The target here is an acyl-CoA thioesterase from Myxococcota, or possibly one domain of it. The binder is a minibinder of 69 residues, and we follow it through a series of single mutations, each made on the best design so far, which we call the reference. Every structure and every change in binding described here is a model's estimate; nothing has been measured in the lab.

Target sequence: MGPPRRGAVSGSAEEGAMKSPGRSRLRETSIEHEVPFHDVDVTNRVWHGHYYKYLEMARSALFRACGLEDEQLIPRRFGLYVIETHCRYVFPLRYSERMRVSAWFRDVEHRLAIDYEVTNLTQGRRAARAHTLLATVDREGRMLLETPREIRERIATTS

Starting binder sequence: DLRARLERAAREHVERDLGELRERRGIEASYDPETRSVSLRALDPSRPIDFELLQTAAQAANQAERLAQ

Predicted complex (target, then binder):
Amino acid sequence: MGPPRRGAVSGSAEEGAMKSPGRSRLRETSIEHEVPFHDVDVTNRVWHGHYYKYLEMARSALFRACGLEDEQLIPRRFGLYVIETHCRYVFPLRYSERMRVSAWFRDVEHRLAIDYEVTNLTQGRRAARAHTLLATVDREGRMLLETPREIRERIATTS
Amino acid sequence: DLRARLERAAREHVERDLGELRERRGIEASYDPETRSVSLRALDPSRPIDFELLQTAAQAANQAERLAQ
Repeated sequence: MGPPRRGAVSGSAEEGAMKSPGRSRLRETSIEHEVPFHDVDVTNRVWHGHYYKYLEMARSALFRACGLEDEQLIPRRFGLYVIETHCRYVFPLRYSERMRVSAWFRDVEHRLAIDYEVTNLTQGRRAARAHTLLATVDREGRMLLETPREIRERIATTS
Repeated sequence: DLRARLERAAREHVERDLGELRERRGIEASYDPETRSVSLRALDPSRPIDFELLQTAAQAANQAERLAQ
């Protein structure tokens, strides 16, 4: 593989290349949820579309933990819109089973890149992995090329 | 065999639904049965993917996965 930085030995004063390369979990936040009867199909498995509902619940919790709900994401300042999503279904969720949905920011510079992990807590198995990419738009509906500083700073600042 | 014909018909239905998302809504959508993955991307980033589009693509993928079983 690539010689530079790949074996980036345990970096020292640098941001530790081994822990820096692109996979930090910023502000990871989790929720737990029980699969309701109406979310399963005839095979007693959660219908794929409902996973996006679970992801959104975790994303809302993530935004709340970062102070991004209500006041600073008031519709008159910015809109956050999904422009890309990916979900890999690994193991089913069935009626009455409990899940954990974890969400975190992977990158916030130009888009809000959020990764997710859905765990079937009842079976002790990973149920799904996903990501969403959100674009920021201004009041005129124009897509911003970079995530506004106000949003980026709130994600970087714990309170 | 009846099963094979049903699977072919369902695959064609899924492919048509995904094609309509591309043409009518500007969404690139795909389902990869090997990785069991659904992907959606707005072809024009100024036209975001809303929840209804997510449900439509997920329904097509769910149907494809059920027929593969």

In the predicted complex, the binder meets the target in two ways. Its second strand, from Thr35 to Ala42, lines up with the target strand running from Tyr81 to Tyr89. Backbone hydrogen bonds join binder Arg36, Val38, Leu40 and Ala42 to target Tyr89, Cys87, Thr85 and Ile83, and binder Ile49, in the loop that follows, adds another to target Val82. The binder's second helix then lies over a target patch that includes Trp47, His48 and Tyr52. Phe51, Leu54, Gln55, Ala58, Gln59, Asn62 and Glu65 of the binder all make contacts there. The first helix makes no steady contact with the target.

The first step is serine 39 to isoleucine, in the binder's second strand. Ser39 is small and polar, and it hydrogen-bonds to target His86. Should serine 39 be changed to isoleucine, recognition of the target is predicted to deteriorate, so the reference stays as it was. The model gives no clear placement for Ile39. A likely reason is that isoleucine's greasy side chain cannot replace the hydrogen bond to His86.

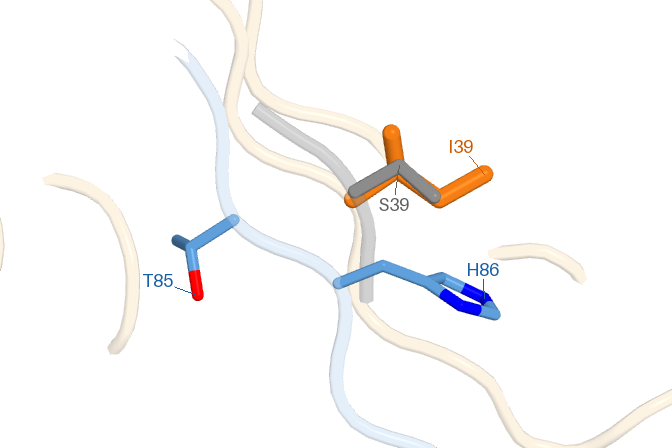
Serine 39 to isoleucine, shown with target residues Thr85 and His86; the old side chain is gray, the new one orange and the target blue. The close-ups each come from a single predicted structure, whose polar contacts are dashed; the discussion ignores those that don't recur across predictions.

The next step is arginine 41 to tyrosine, two positions along the same strand. Arg41 makes only light contact with target Ile83 and Glu84. This mutation within the binding region of the binder is predicted to disfavor binding to the target, and it is not kept. No reliable position emerges for Tyr41. Arginine's positive charge suits a neighbor like Glu84, and tyrosine gives that charge up, which may be the cost.

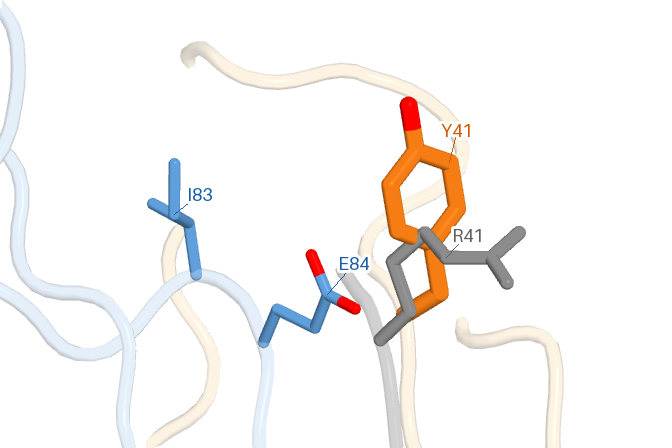
Arginine 41 to tyrosine, beside target residues Ile83 and Glu84.

Step three moves to the second helix: asparagine 62 to arginine. Asn62 is compact and polar, and it rests against target Trp47 and His48. In the arginine variant, predicted recognition of the target is poorer, and asparagine remains. The model cannot place Arg62 with confidence, so its contacts are unknown. Arginine is much longer and carries a charge, and it probably fits less easily into the space asparagine fills.

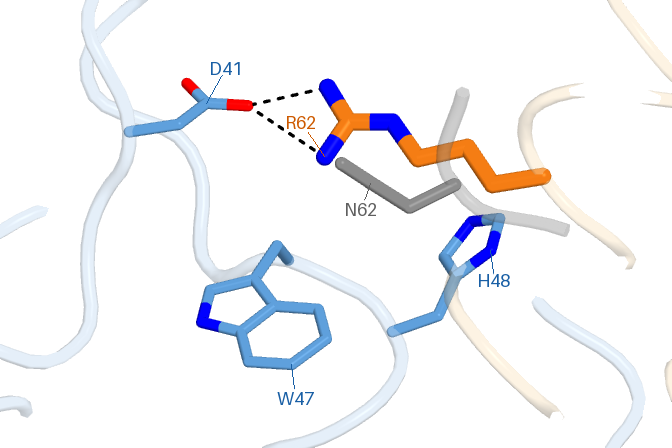
Asparagine 62 to arginine, near target residues Asp41, Trp47 and His48.

Step four is alanine 42 to phenylalanine, at the end of the second strand. Ala42 shares a backbone hydrogen bond with target Ile83, and its small side chain sits against that same residue. Binding after the change to phenylalanine is predicted to be weaker, and the reference is unchanged. Phe42 has no dependable pose. Size is the plainest explanation: a large ring is being asked to go where a single methyl group sat.

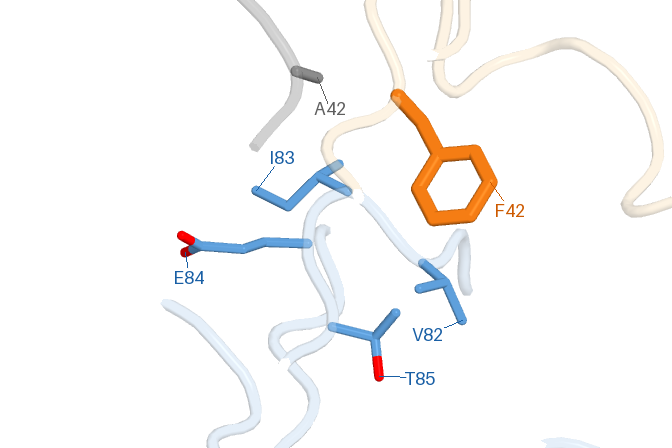
Alanine 42 to phenylalanine, with target residues Val82, Ile83, Glu84 and Thr85.

Step five is leucine 54 to methionine, in the second helix. Leu54 touches target Tyr52 and Thr85. Should leucine 54 be changed to methionine, recognition of the target is predicted to improve, and Met54 becomes part of the reference. The new side chain still meets Tyr52, but now reaches Val82 rather than Thr85. Methionine is as greasy as this spot seems to want, and its slim, flexible chain may settle against these neighbors more easily.

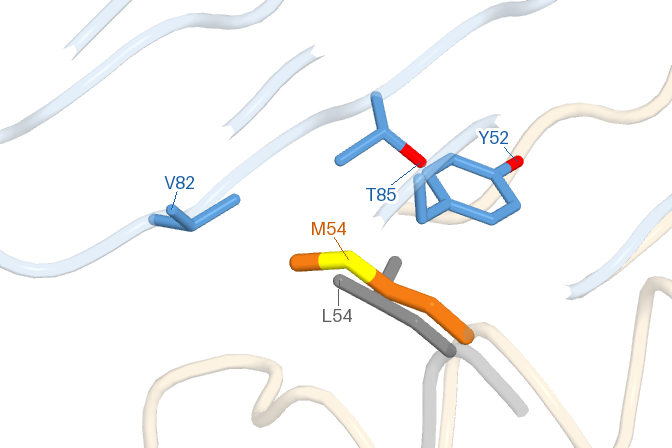
Leucine 54 to methionine, with target residues Tyr52, Val82 and Thr85.

Step six returns to the strand with valine 38 to threonine. Val38 shares a backbone hydrogen bond with target Cys87 and lies against target Tyr89. This mutation within the binding region is predicted to have a neutral influence on binding to the target, so valine stays. Thr38 keeps both contacts and adds a hydrogen bond to Tyr89, while its backbone gains one to Tyr52. Elsewhere, binder Tyr31 picks up contacts with His48 and Tyr89, but binder Phe51 loses Tyr52, Ile49 loses Glu84 and Gln55 loses Trp47. The gains and losses may roughly cancel.

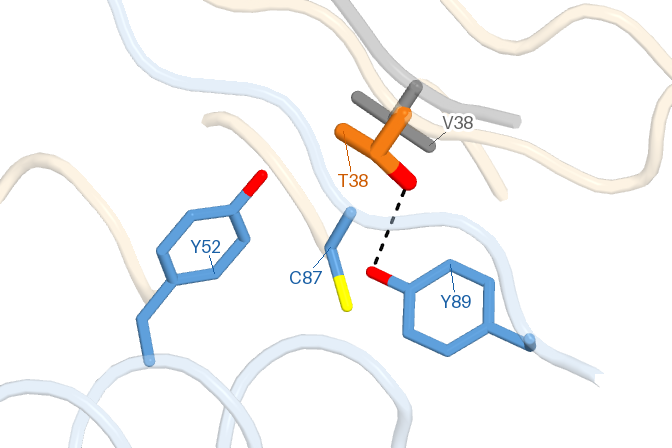
Valine 38 to threonine, with target residues Tyr52, Cys87 and Tyr89.

Step seven is leucine 40 to tryptophan. In the reference, Leu40 is tied to target Thr85 by a shared backbone hydrogen bond. In the tryptophan variant, predicted recognition of the target is far poorer, and leucine is retained. The model offers no trustworthy position for Trp40. Tryptophan is the bulkiest side chain of all, and it may simply be too large to sit here without disturbing the strand pairing.

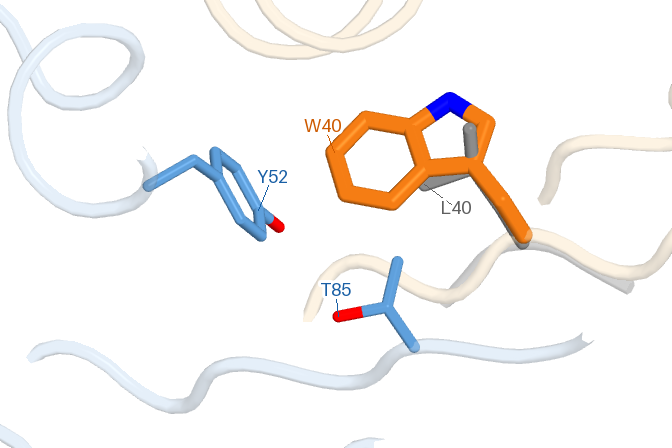
Leucine 40 to tryptophan, with target residues Tyr52 and Thr85.

Step eight is phenylalanine 51 to glutamate, at the start of the second helix. Phe51 lies against target Tyr52 and Lys53. Binding after this mutation is predicted to be weaker, and phenylalanine stays. Glu51 loses both contacts and ends up near target Glu56, another negative charge. Repulsion between the two, along with the loss of the greasy ring, is a reasonable explanation.

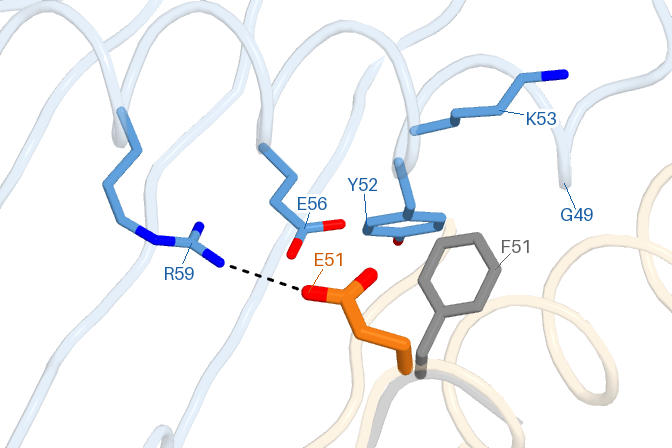
Phenylalanine 51 to glutamate, with target residues Gly49, Tyr52, Lys53, Glu56 and Arg59.

Step nine goes back to position 41, this time with arginine 41 to lysine. In the current reference, Arg41 rests against target Glu84. Should arginine 41 be changed to lysine, recognition of the target is predicted to continue unaltered, so arginine is kept. Lys41 holds the same contact with Glu84, though binder Gln55 lets go of Trp47. Both side chains are long and positively charged, which probably explains why they are interchangeable here.

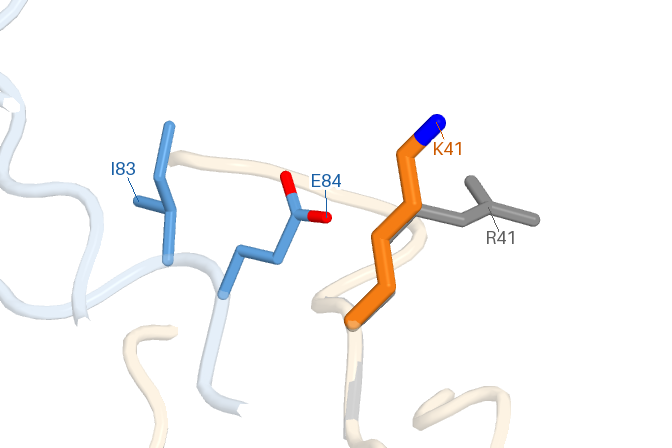
Arginine 41 to lysine, with target residues Ile83 and Glu84.

Step ten tests position 54 again, with methionine 54 to phenylalanine. Met54 touches target Tyr52 and Val82. This mutation within the binding region is predicted to disfavor binding to the target strongly, and methionine stays. Phe54 has no settled placement. Since leucine and methionine are both modelled well here, greasiness alone is evidently not enough; the stiff, wide ring is the likelier problem.

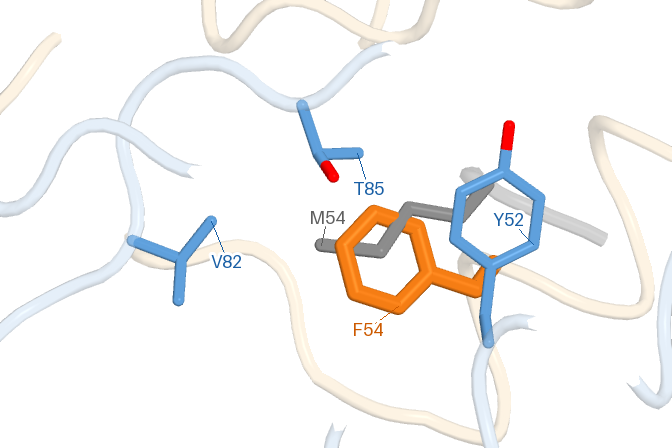
Methionine 54 to phenylalanine, with target residues Tyr52, Val82 and Thr85.

Step eleven is isoleucine 49 to leucine, in the loop before the second helix. Ile49 shares a backbone hydrogen bond with target Val82 and touches Val82, Ile83 and Glu84. In the leucine variant, predicted recognition of the target is poorer, and isoleucine remains. Yet Leu49 keeps every one of those contacts. The changes lie next door, where binder Met54 loses Val82 and Gln55 loses Trp47. The first of these may matter, but the contacts do not fully explain the result.

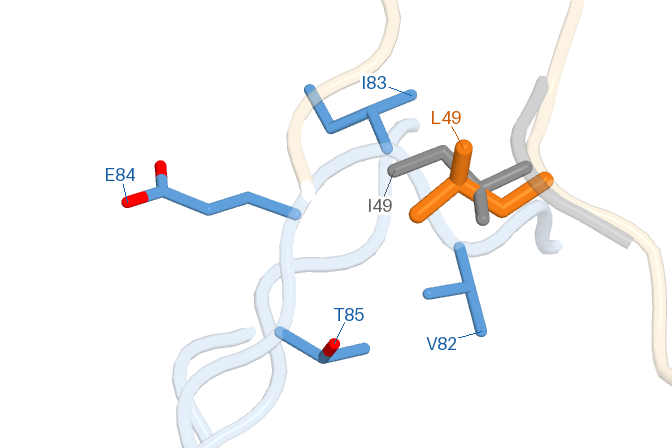
Isoleucine 49 to leucine, with target residues Val82, Ile83, Glu84 and Thr85.

Step twelve stays at the same position with isoleucine 49 to threonine. The starting contacts are those just described. Binding after this mutation is predicted to be far weaker, and isoleucine is kept again. The model finds no firm pose for Thr49. Threonine is smaller and more polar, so it probably gives up much of the greasy contact that isoleucine makes with Val82 and Ile83.

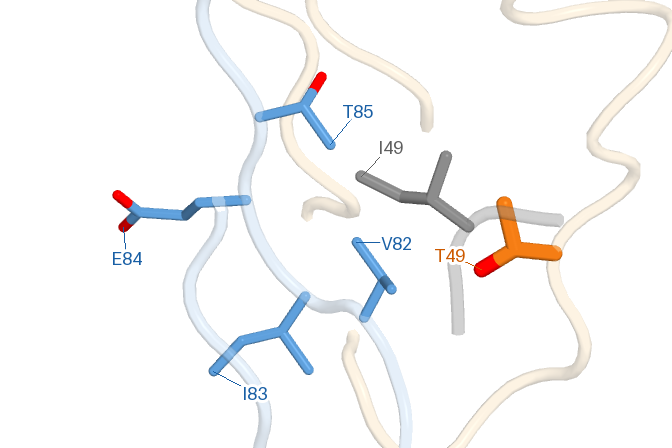
Isoleucine 49 to threonine, laid onto the earlier design's pose, with target residues Val82, Ile83, Glu84 and Thr85.

Step thirteen is proline 45 to valine, in the loop after the second strand. Pro45 sits against target Met143. Should proline 45 be changed to valine, recognition of the target is predicted to continue unaltered, and proline stays. Val45 still meets Met143 and also touches Ile83, while binder Gln55 loses Trp47. Both side chains are compact and nonpolar, which may be all this spot requires.

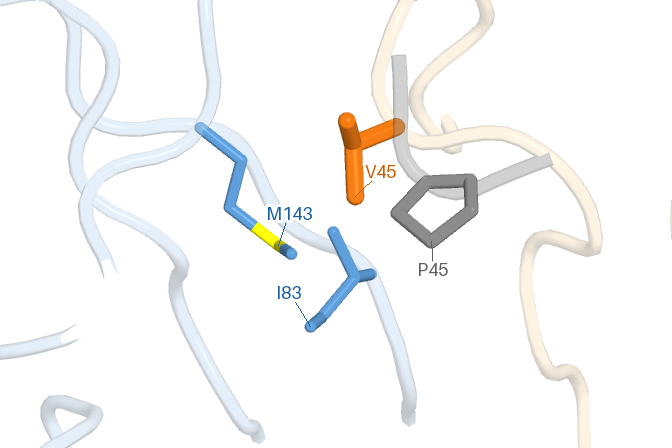
Proline 45 to valine, with target residues Ile83 and Met143.

Step fourteen is valine 38 to alanine, at the position where threonine was tried. Val38 still pairs with Cys87 and lies against Tyr89. This mutation within the binding region is predicted to disfavor binding to the target, so valine holds its place. Ala38 keeps the backbone hydrogen bond but no longer reaches Tyr89. Contacts from binder Ile49 to Glu84, and from Gln55 to Trp47 and Gly49, also disappear. Alanine is probably too short to cover Tyr89, as valine and threonine both do.

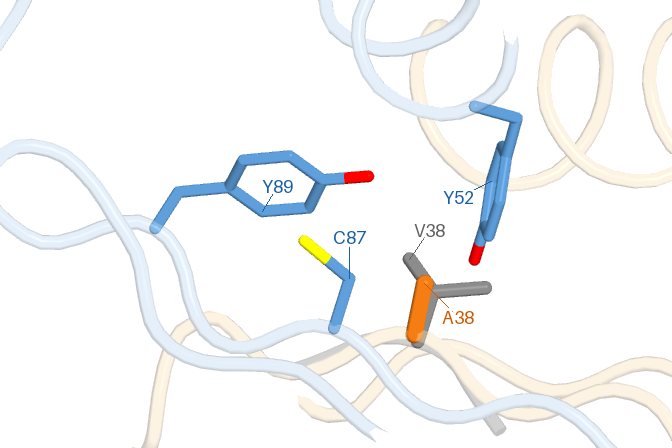
Valine 38 to alanine, with target residues Tyr52, Cys87 and Tyr89.

Step fifteen is proline 48 to leucine, in the loop just before Ile49. Pro48 touches target Tyr81. In the leucine variant, predicted recognition of the target is poorer, and proline remains. Leu48 touches Tyr81 just as proline does, so the contacts do not explain the drop. Proline's ring stiffens the backbone, and losing that stiffness in the loop is one possibility.

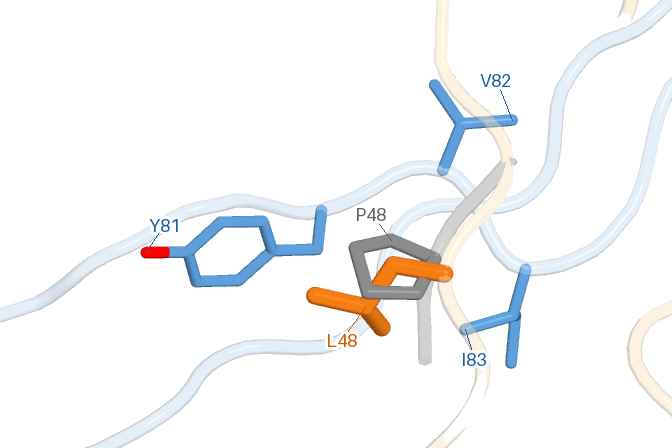
Proline 48 to leucine, with target residues Tyr81, Val82 and Ile83.

Step sixteen is leucine 18 to tyrosine, in the first helix. Leu18 has no steady contact with the target. Binding after this mutation is predicted to be stronger, and Tyr18 joins the reference. The new side chain does not touch the target either. The one recorded change is at a distance, where the side chain of binder Arg36 gains a hydrogen bond to the backbone of target Tyr89. How Tyr18 would bring that about is not clear from the contacts.

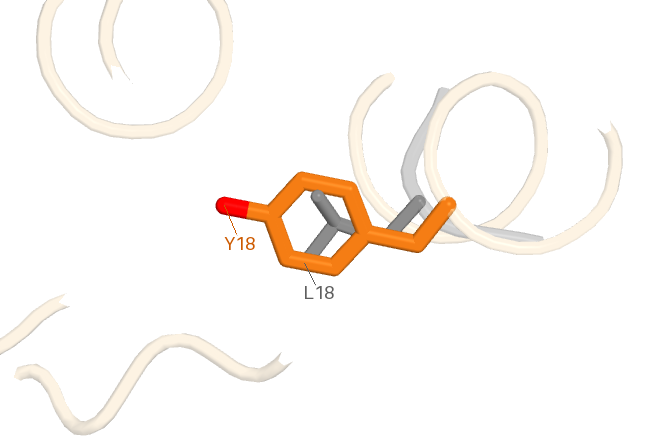
Leucine 18 to tyrosine, in the binder's first helix, with no target residue close enough to be drawn.

Step seventeen is its neighbor, aspartate 17 to glutamate. Asp17 also stands clear of the target. Should aspartate 17 be changed to glutamate, recognition of the target is predicted to improve, and Glu17 is carried forward. It makes no steady contact of its own. In fact the Arg36 side-chain hydrogen bond to Tyr89 is lost again, as is the contact between binder Arg41 and target Glu84. The charge is the same and the side chain only slightly longer, so the contacts leave this gain unexplained.

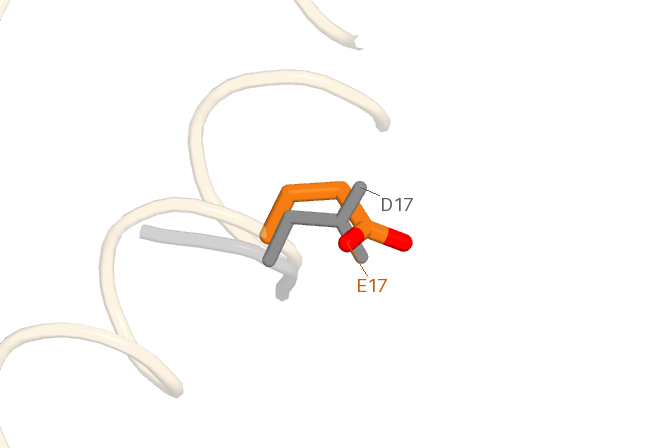
Aspartate 17 to glutamate, in the binder's first helix, with no target residue close enough to be drawn.

That last variant is the overall best. It differs from the starting design by three mutations, leucine 54 to methionine, leucine 18 to tyrosine and aspartate 17 to glutamate, and it is predicted to bind far better than the start.

Final binder sequence: DLRARLERAAREHVEREYGELRERRGIEASYDPETRSVSLRALDPSRPIDFELMQTAAQAANQAERLAQ

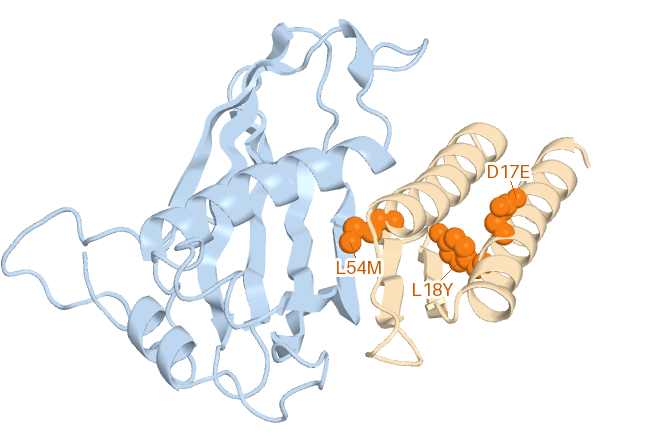
The whole final complex, with the target pale blue, the binder pale orange and the side chains that differ from the start shown as orange spheres.

What does this target want from a binder? In these predictions, the interface rests first on a strand that pairs with target residues Ile83 to Tyr89. Along it, the model favors a side chain at 38 large enough to cover Tyr89, either valine or threonine, and a small polar serine at 39 to hydrogen-bond to His86. It favors leucine over tryptophan at 40, a positive charge at 41 near Glu84, and small alanine over phenylalanine at 42.

In the loop that follows, position 45 accepts either proline or valine against Met143. Proline is favored over leucine at 48, for reasons the contacts leave open. Isoleucine is the best of the three residues tried at 49, where polar threonine fares especially badly.

On the second helix, the predictions favor a greasy ring over a negative charge at 51, near Glu56, and a flexible, nonpolar methionine at 54, against Tyr52 and Val82. Compact asparagine is preferred to arginine at 62, by Trp47 and His48. Glu65, which hydrogen-bonds to His48, looks useful but was never varied.

The things to avoid are therefore bulky rings at 40, 42 and 54, lost polar or charged partners at 39 and 41, and a negative charge at 51. Positions 17 and 18 add a caution: residues that never touch the target can still shift the predicted binding, even when the contacts do not show why.